Side-chain chemistry at the interface of a minibinder and Vibrio ribonuclease H

A protein surface that mixes charged, polar and nonpolar groups poses a difficult chemical problem. Covering its nonpolar parts is favorable, but each polar group buried along with them loses water and needs a new partner. The site considered here, on ribonuclease H from Vibrio, was a surface of this kind, spread across strands, loops and helices. The binder was a 65-residue protein with two helices.

Target sequence: MKNESSALYIAVTASNLGGGIGLVVYDELGQLIDQQCLPMQGYTSNTDLELIALVECMQYARDGDVIYTSSDFCVRGFNEWIDTWKQKGWRKSDKKPVANRDLWQQVDALRGEKYVEVIRATSSTHQALNEAHNMAKQALSKL

Starting binder sequence: SSGLTDAERRRELNLRREYRQSKIALYQAMAAAGEITEEQLAVAEQLNRERIAHVERELEEIRRR

The two are predicted to dock like this:
Amino acid sequence: MKNESSALYIAVTASNLGGGIGLVVYDELGQLIDQQCLPMQGYTSNTDLELIALVECMQYARDGDVIYTSSDFCVRGFNEWIDTWKQKGWRKSDKKPVANRDLWQQVDALRGEKYVEVIRATSSTHQALNEAHNMAKQALSKL
Amino acid sequence: SSGLTDAERRRELNLRREYRQSKIALYQAMAAAGEITEEQLAVAEQLNRERIAHVERELEEIRRR
Repeated sequence: MKNESSALYIAVTASNLGGGIGLVVYDELGQLIDQQCLPMQGYTSNTDLELIALVECMQYARDGDVIYTSSDFCVRGFNEWIDTWKQKGWRKSDKKPVANRDLWQQVDALRGEKYVEVIRATSSTHQALNEAHNMAKQALSKL
Repeated sequence: SSGLTDAERRRELNLRREYRQSKIALYQAMAAAGEITEEQLAVAEQLNRERIAHVERELEEIRRR
């Protein structure tokens, strides 16, 4: 039983040659405890990168952690859409598979293993999101 | 996953709120004991209040169904 949780800030940036993921980690007392940049060669879609970043962040996360992202897609997917997709066998109304089904299934498995929250943030509400964005740019420069 | 009924989800949300409230009380006690600074307390309170606000919005959504 852990009494402390971390705030995990993720951001992405993409180019024609690939993408970068930034992770910045603060404890609840405001102390920076980790930073990571993750180059993602061959990934050029922000939406794909945002979801990959969510999966990586959830693998990093511990019980009670909170993930902050500016991605409405990730926040709504995590909090709302996965439940509907599971009910419908991971298919859309046209019976085609949900886009990025494998990644969303990983998110679902991870949220079943540990208690994690995913909350929408902006740089104006959480300055650490700017730091995560800078880490994402740094990761992109390493391609 | 959520396979939860509204009643089960409400119980889970109430437990989350209780947990966050107890974290605030803990940090307040630590500040009073001099174990953390007032600035550290303010950060911890703000983060946990944001999480409580999230829970309260979800509870209101269930009520409006």

Every complex described here was modeled, and every binding outcome was predicted rather than measured. Each design added one mutation to the best design so far and was compared with it.

The first design carried Ser1Leu, in the loop at the binder's amino terminus. The starting binder had no reliable placement on the target, so no contacts could be assigned to the serine. Predicted binding was about the same. The larger, nonpolar side chain left the placement just as uncertain, and the starting sequence was retained.

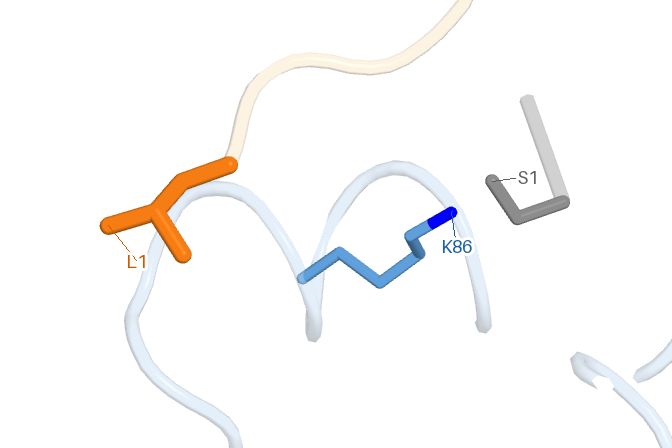
Ser1Leu near target Lys86, with the old binder laid onto the new pose, the old side chain in gray, the new one in orange and the target in blue. These views use one predicted model apiece and draw its polar contacts as dashes; the description keeps to bonds found in a majority of the models.

Arg16Asn replaced a long, positive side chain in the first helix, also without assignable contacts, with a short, neutral amide. This too made little difference to predicted binding. The model still offered no dependable arrangement from which to read the position's role, and the mutation was set aside.

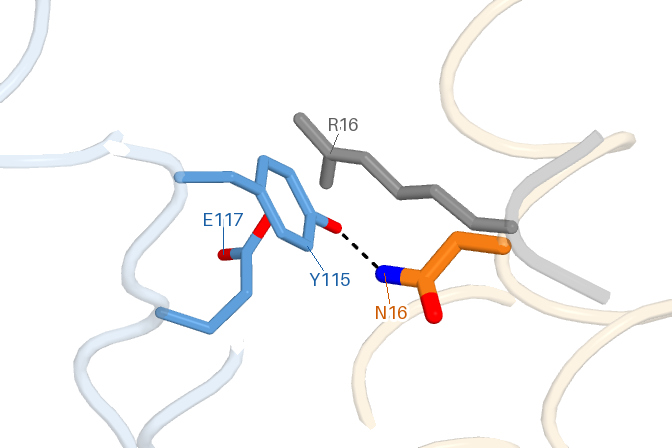
Arg16Asn, shown with target Tyr115 and Glu117.

Glu61Arg reversed a charge near the end of the second helix, where the glutamate had no established partner. Predicted binding was stronger, and this became the best design so far. The binder now adopted a defined pose, in which Arg61 lay against target Glu80 and formed a salt bridge with it. Replacing a likely repulsion between carboxylates with an attraction probably helped to locate this end of the helix.

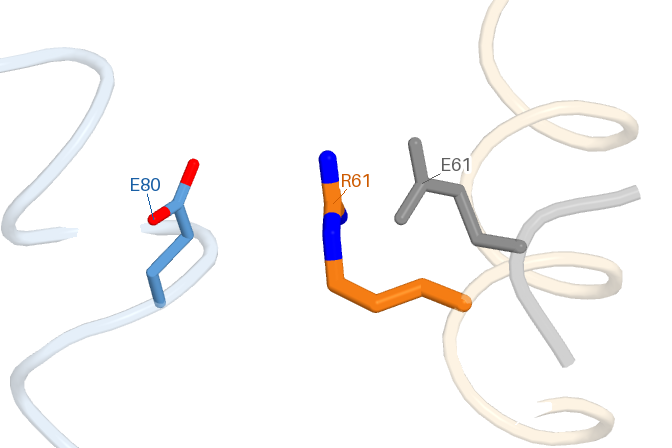
Glu61Arg, shown with target Glu80.

Leu47Lys introduced a positive charge earlier in the second helix, where the leucine rested against target Glu28. The mutation was predicted to be severely damaging and was not kept. The binder lost its defined pose. Although lysine might seem a natural partner for a glutamate, the position probably needed nonpolar bulk, and partly burying an ammonium group can cost more than a salt bridge returns.

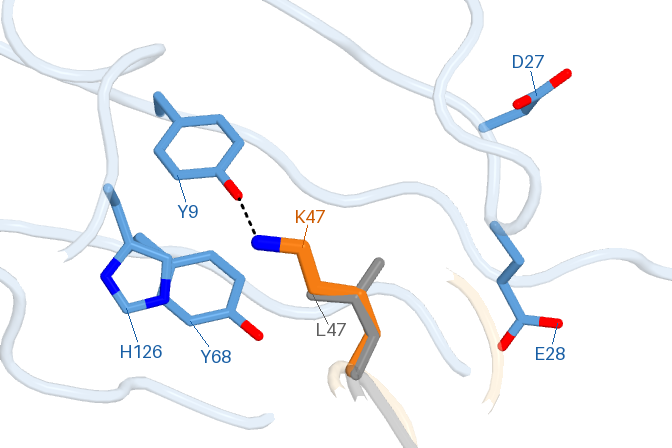
Leu47Lys among target Tyr9, Asp27, Glu28, Tyr68 and His126.

Arg16Met removed the charge from a binder residue that now lay against target Tyr115. The exchange was predicted to be tolerated, without a gain that would carry it forward. Methionine leaned on the same tyrosine, suggesting that a long, flexible side chain could supply this contact whether or not it was charged.

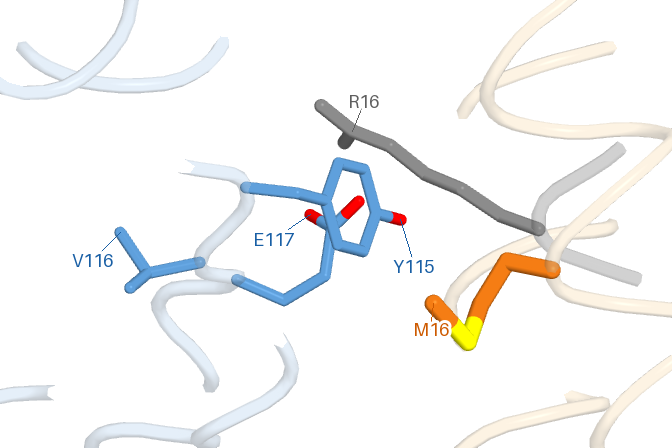
Arg16Met beside target Tyr115, Val116 and Glu117.

Arg20Tyr altered a well-connected residue in the first helix. The arginine formed salt bridges with target Glu28 and Glu117, and hydrogen bonds with target Ser5 and the backbone of Gly64. The mutation was predicted to be advantageous and joined Arg61 in the best design so far. Tyr20 made a hydrogen bond to target Glu117, while binder Arg16 gained packing and a salt bridge with the same glutamate. Binder Glu50 lost a hydrogen bond to target Tyr68. Tyrosine may have been less costly to bury and hold still than arginine, with Arg16 taking over the charge pairing. A rich set of polar contacts had not made the old residue indispensable.

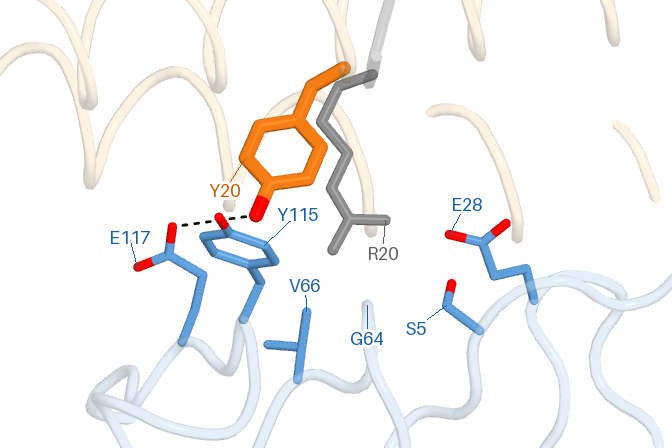
Arg20Tyr among target Ser5, Glu28, Gly64, Val66, Tyr115 and Glu117.

Ala44Lys lengthened a residue in the second helix whose backbone was hydrogen-bonded to the backbone of target Glu28. Predicted binding was much weaker, and alanine was retained. No reliable pose remained. A bond between backbones requires the chains to approach closely, which probably left too little room for lysine.

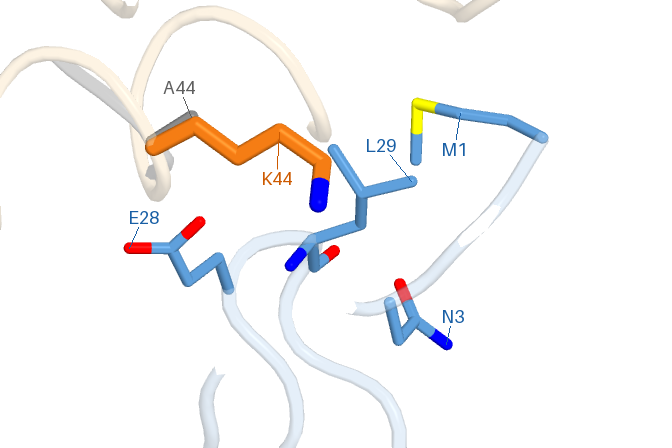
Ala44Lys laid onto the earlier design's pose, with target Met1, Asn3, Glu28 and Leu29.

Ala44His placed a shorter, largely neutral ring at the same point of backbone contact with target Glu28. It was predicted to be severely damaging as well and was discarded. Again the binder could not be placed with confidence. Since lysine and histidine differ in charge and shape, their shared bulk relative to alanine was the likeliest cause.

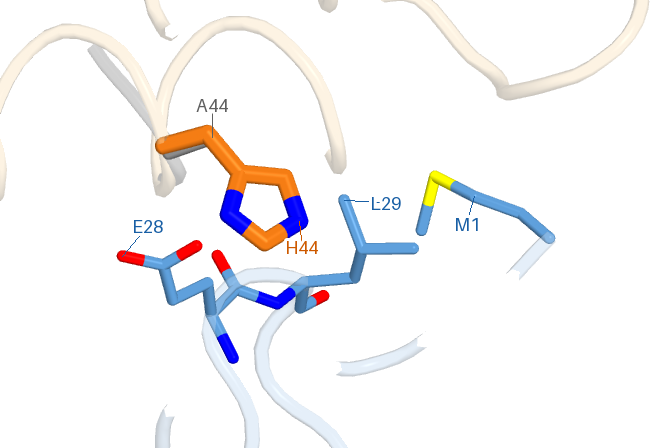
Ala44His laid onto the earlier design's pose, with target Met1, Glu28 and Leu29.

Tyr27Ser removed an aromatic ring from the first helix. The tyrosine lay over target Glu28 and Leu29 and made a hydrogen bond to the glutamate. Predicted binding was weaker, so tyrosine stayed. Serine made no lasting contact, and the binder shifted, losing the backbone bond from its Ala44 to target Glu28 and the contacts of its Arg16 with target Glu117. Binder Leu4 now met target Gly112 and binder Arg16 bonded to target Ser5, but binder Asp6 came close to the like charge of target Asp83. Serine was apparently too short to brace the binder against the target loop.

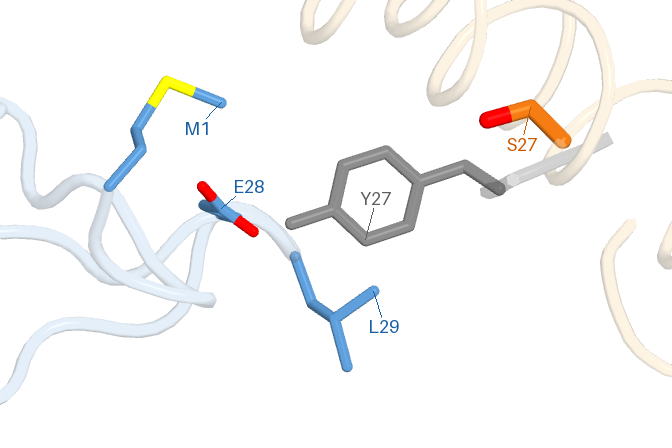
Tyr27Ser, shown with target Met1, Glu28 and Leu29.

Glu50His replaced a carboxylate in the second helix that was hydrogen-bonded to target His126. This mutation was predicted to be damaging and was not adopted. The histidine settled against target Tyr68 and Ile119 without preserving that bond, and binder Arg16 lost its packing against target Glu117. The new ring contacts seemingly did not compensate for the polar interaction given up.

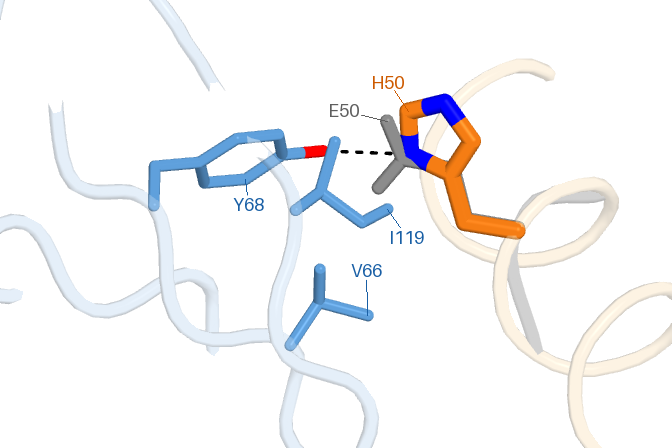
Glu50His with target Val66, Tyr68 and Ile119, the old binder laid onto the new pose.

Tyr27Phe removed only the hydroxyl from the binder residue that covered target Glu28 and Leu29 and bonded to the former. Predicted binding was essentially unchanged, and the best design so far kept its tyrosine. Phenylalanine preserved the packing without the hydrogen bond. Elsewhere, hydrogen bonds appeared from binder Arg9 to target Asn79 and from binder Arg51 to target Ser5 and Tyr68. These may have offered some compensation, but the contrast with serine suggested that the ring mattered more than the hydroxyl.

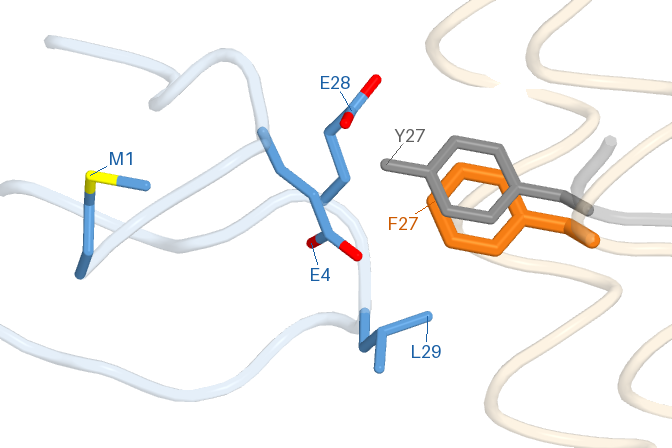
Tyr27Phe beside target Met1, Glu4, Glu28 and Leu29.

Ser1Asn put an amide at the binder's amino terminus, where serine only grazed target Lys86 and Asp108. The mutation was predicted to be tolerated but was not carried forward. Asparagine found no persistent partner, while target Tyr68 gained a hydrogen bond with binder Arg51 and lost its contact with binder Leu47. Together with the earlier leucine, this suggested that the terminal side chain contributed little.

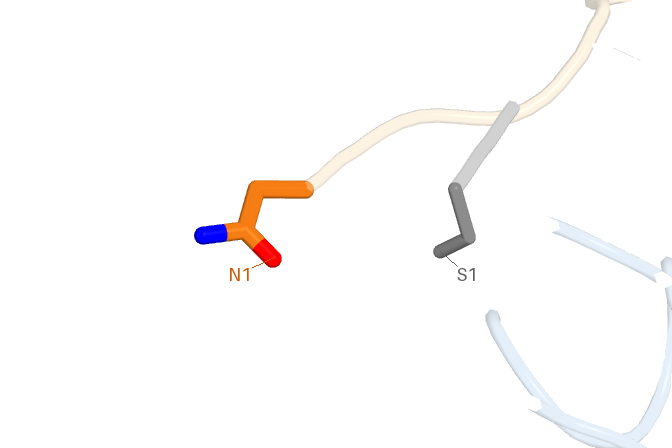
Ser1Asn with the old binder laid onto the new pose and no target residue near enough to be drawn.

Glu50Phe exchanged the binder's hydrogen-bonding partner for target His126 for a wholly nonpolar ring. Predicted binding was far weaker, and glutamate was again retained. The model gave no trustworthy pose in which to inspect new contacts. Both rings tried here had fared worse than glutamate, and the one unable to form hydrogen bonds had fared worst, consistent with a need for a flexible, polar side chain.

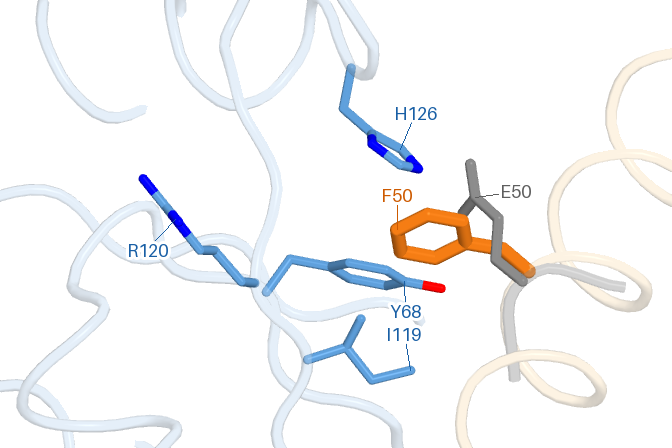
Glu50Phe among target Tyr68, Ile119, Arg120 and His126.

Leu47Phe enlarged a nonpolar binder residue that by then touched target Glu28 and Tyr68. Predicted binding was much stronger, making this the best design so far. The ring kept those contacts and extended to target Ser5, Ala7 and Val66. Around it, binder Val43 met target Gly30, binder Glu50 regained its hydrogen bond to target Tyr68, and binder Arg51 bonded to target Ser5. Binder Arg16 gave up its contacts with target Glu117, and binder Arg61 lost a hydrogen bond to the backbone of target Asn79. Phenylalanine probably covered a largely nonpolar patch on the target's strands more fully than leucine had, an explanation that also fitted the result with lysine.

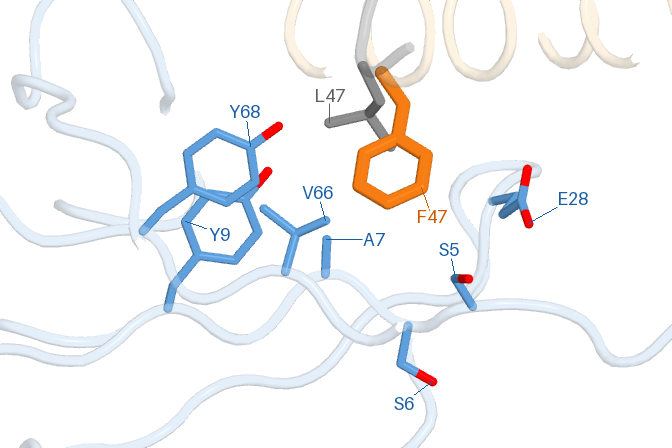
Leu47Phe among target Ser5, Ser6, Ala7, Tyr9, Glu28, Val66 and Tyr68.

His54Asn shortened a residue in the second helix that rested on target Glu117 and Ile119. Predicted binding stayed about level, and histidine was kept. Asparagine still touched Ile119 and formed a hydrogen bond to Glu117. Binder Arg51 gained a salt bridge with that glutamate, whereas binder Glu58 lost contact with target Asn79. The added polar interactions appeared roughly to balance the lost packing.

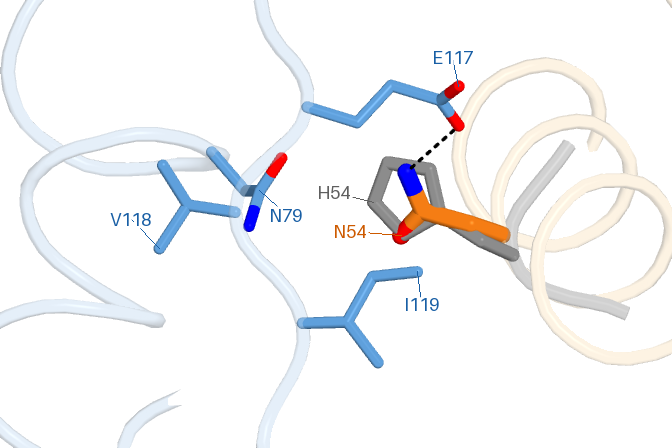
His54Asn beside target Asn79, Glu117, Val118 and Ile119.

Arg51Asp shortened another side chain in the second helix and reversed its charge. The arginine formed a salt bridge with target Glu28, made hydrogen bonds to target Ser5 and the backbone of Gly64, and lay against target Val66. The mutation was predicted to be damaging and was not kept. The binder took a different pose, with Asp51 paired to target Arg120. Aspartate could not donate the original hydrogen bonds and was probably repelled by target Glu28, losses that the new salt bridge apparently did not repay.

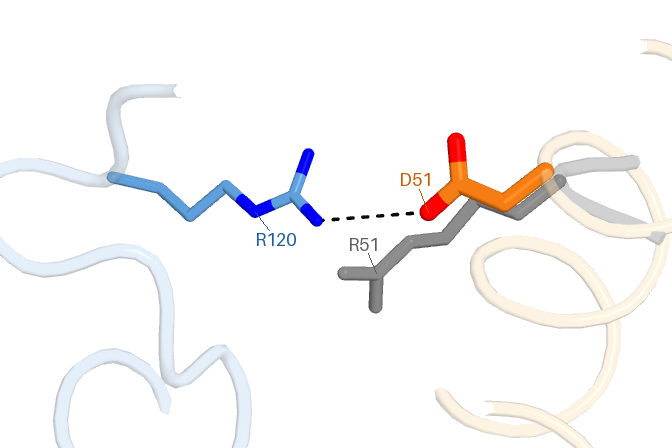
Arg51Asp with target Arg120, the old binder laid onto the new pose.

The best design overall combined Glu61Arg, Arg20Tyr and Leu47Phe. Its predicted binding was far stronger than that of the starting binder, and its interface was modeled with confidence.

Final binder sequence: SSGLTDAERRRELNLRREYYQSKIALYQAMAAAGEITEEQLAVAEQFNRERIAHVERELERIRRR

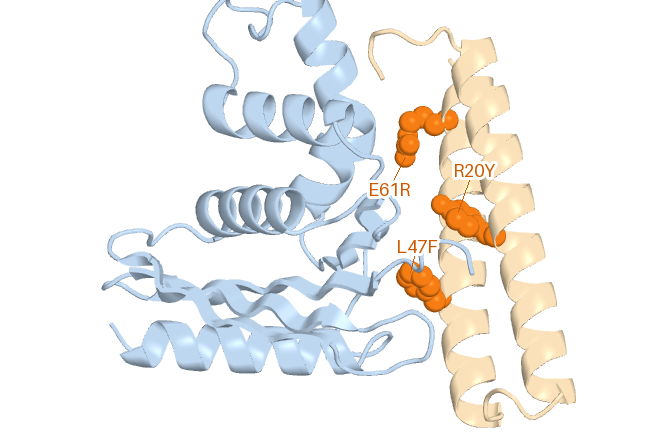
The whole final complex, with the target in pale blue, the binder in pale orange and the side chains introduced by Arg20Tyr, Leu47Phe and Glu61Arg as orange spheres.

The predictions favored a binder that closely surrounded the target loop bearing Glu28 and Leu29 while covering the neighboring strands. This called for phenylalanine at binder position 47, over target Ala7, Val66 and Tyr68, an aromatic ring at position 27 against the loop, and a small residue at position 44, where the backbones met. Binder Lys23 and Asn48 also engaged target Glu28, and binder Ile36, Gln40 and Val43 gathered around target Leu29, although these positions were never varied.

Around this center, the predictions favored arginine at binder positions 51 and 61, facing target Glu28 and Glu80 respectively, tyrosine at position 20 for target Glu117, and glutamate at position 50 for target Tyr68 and His126. Binder positions 1, 16 and 54 tolerated the alternatives tried. The features to avoid, on this modeled evidence, were bulk at position 44, lysine at 47, loss of the ring at 27, a ring in place of the carboxylate at 50, and acidic side chains at 51 or 61, opposite the target's own glutamates.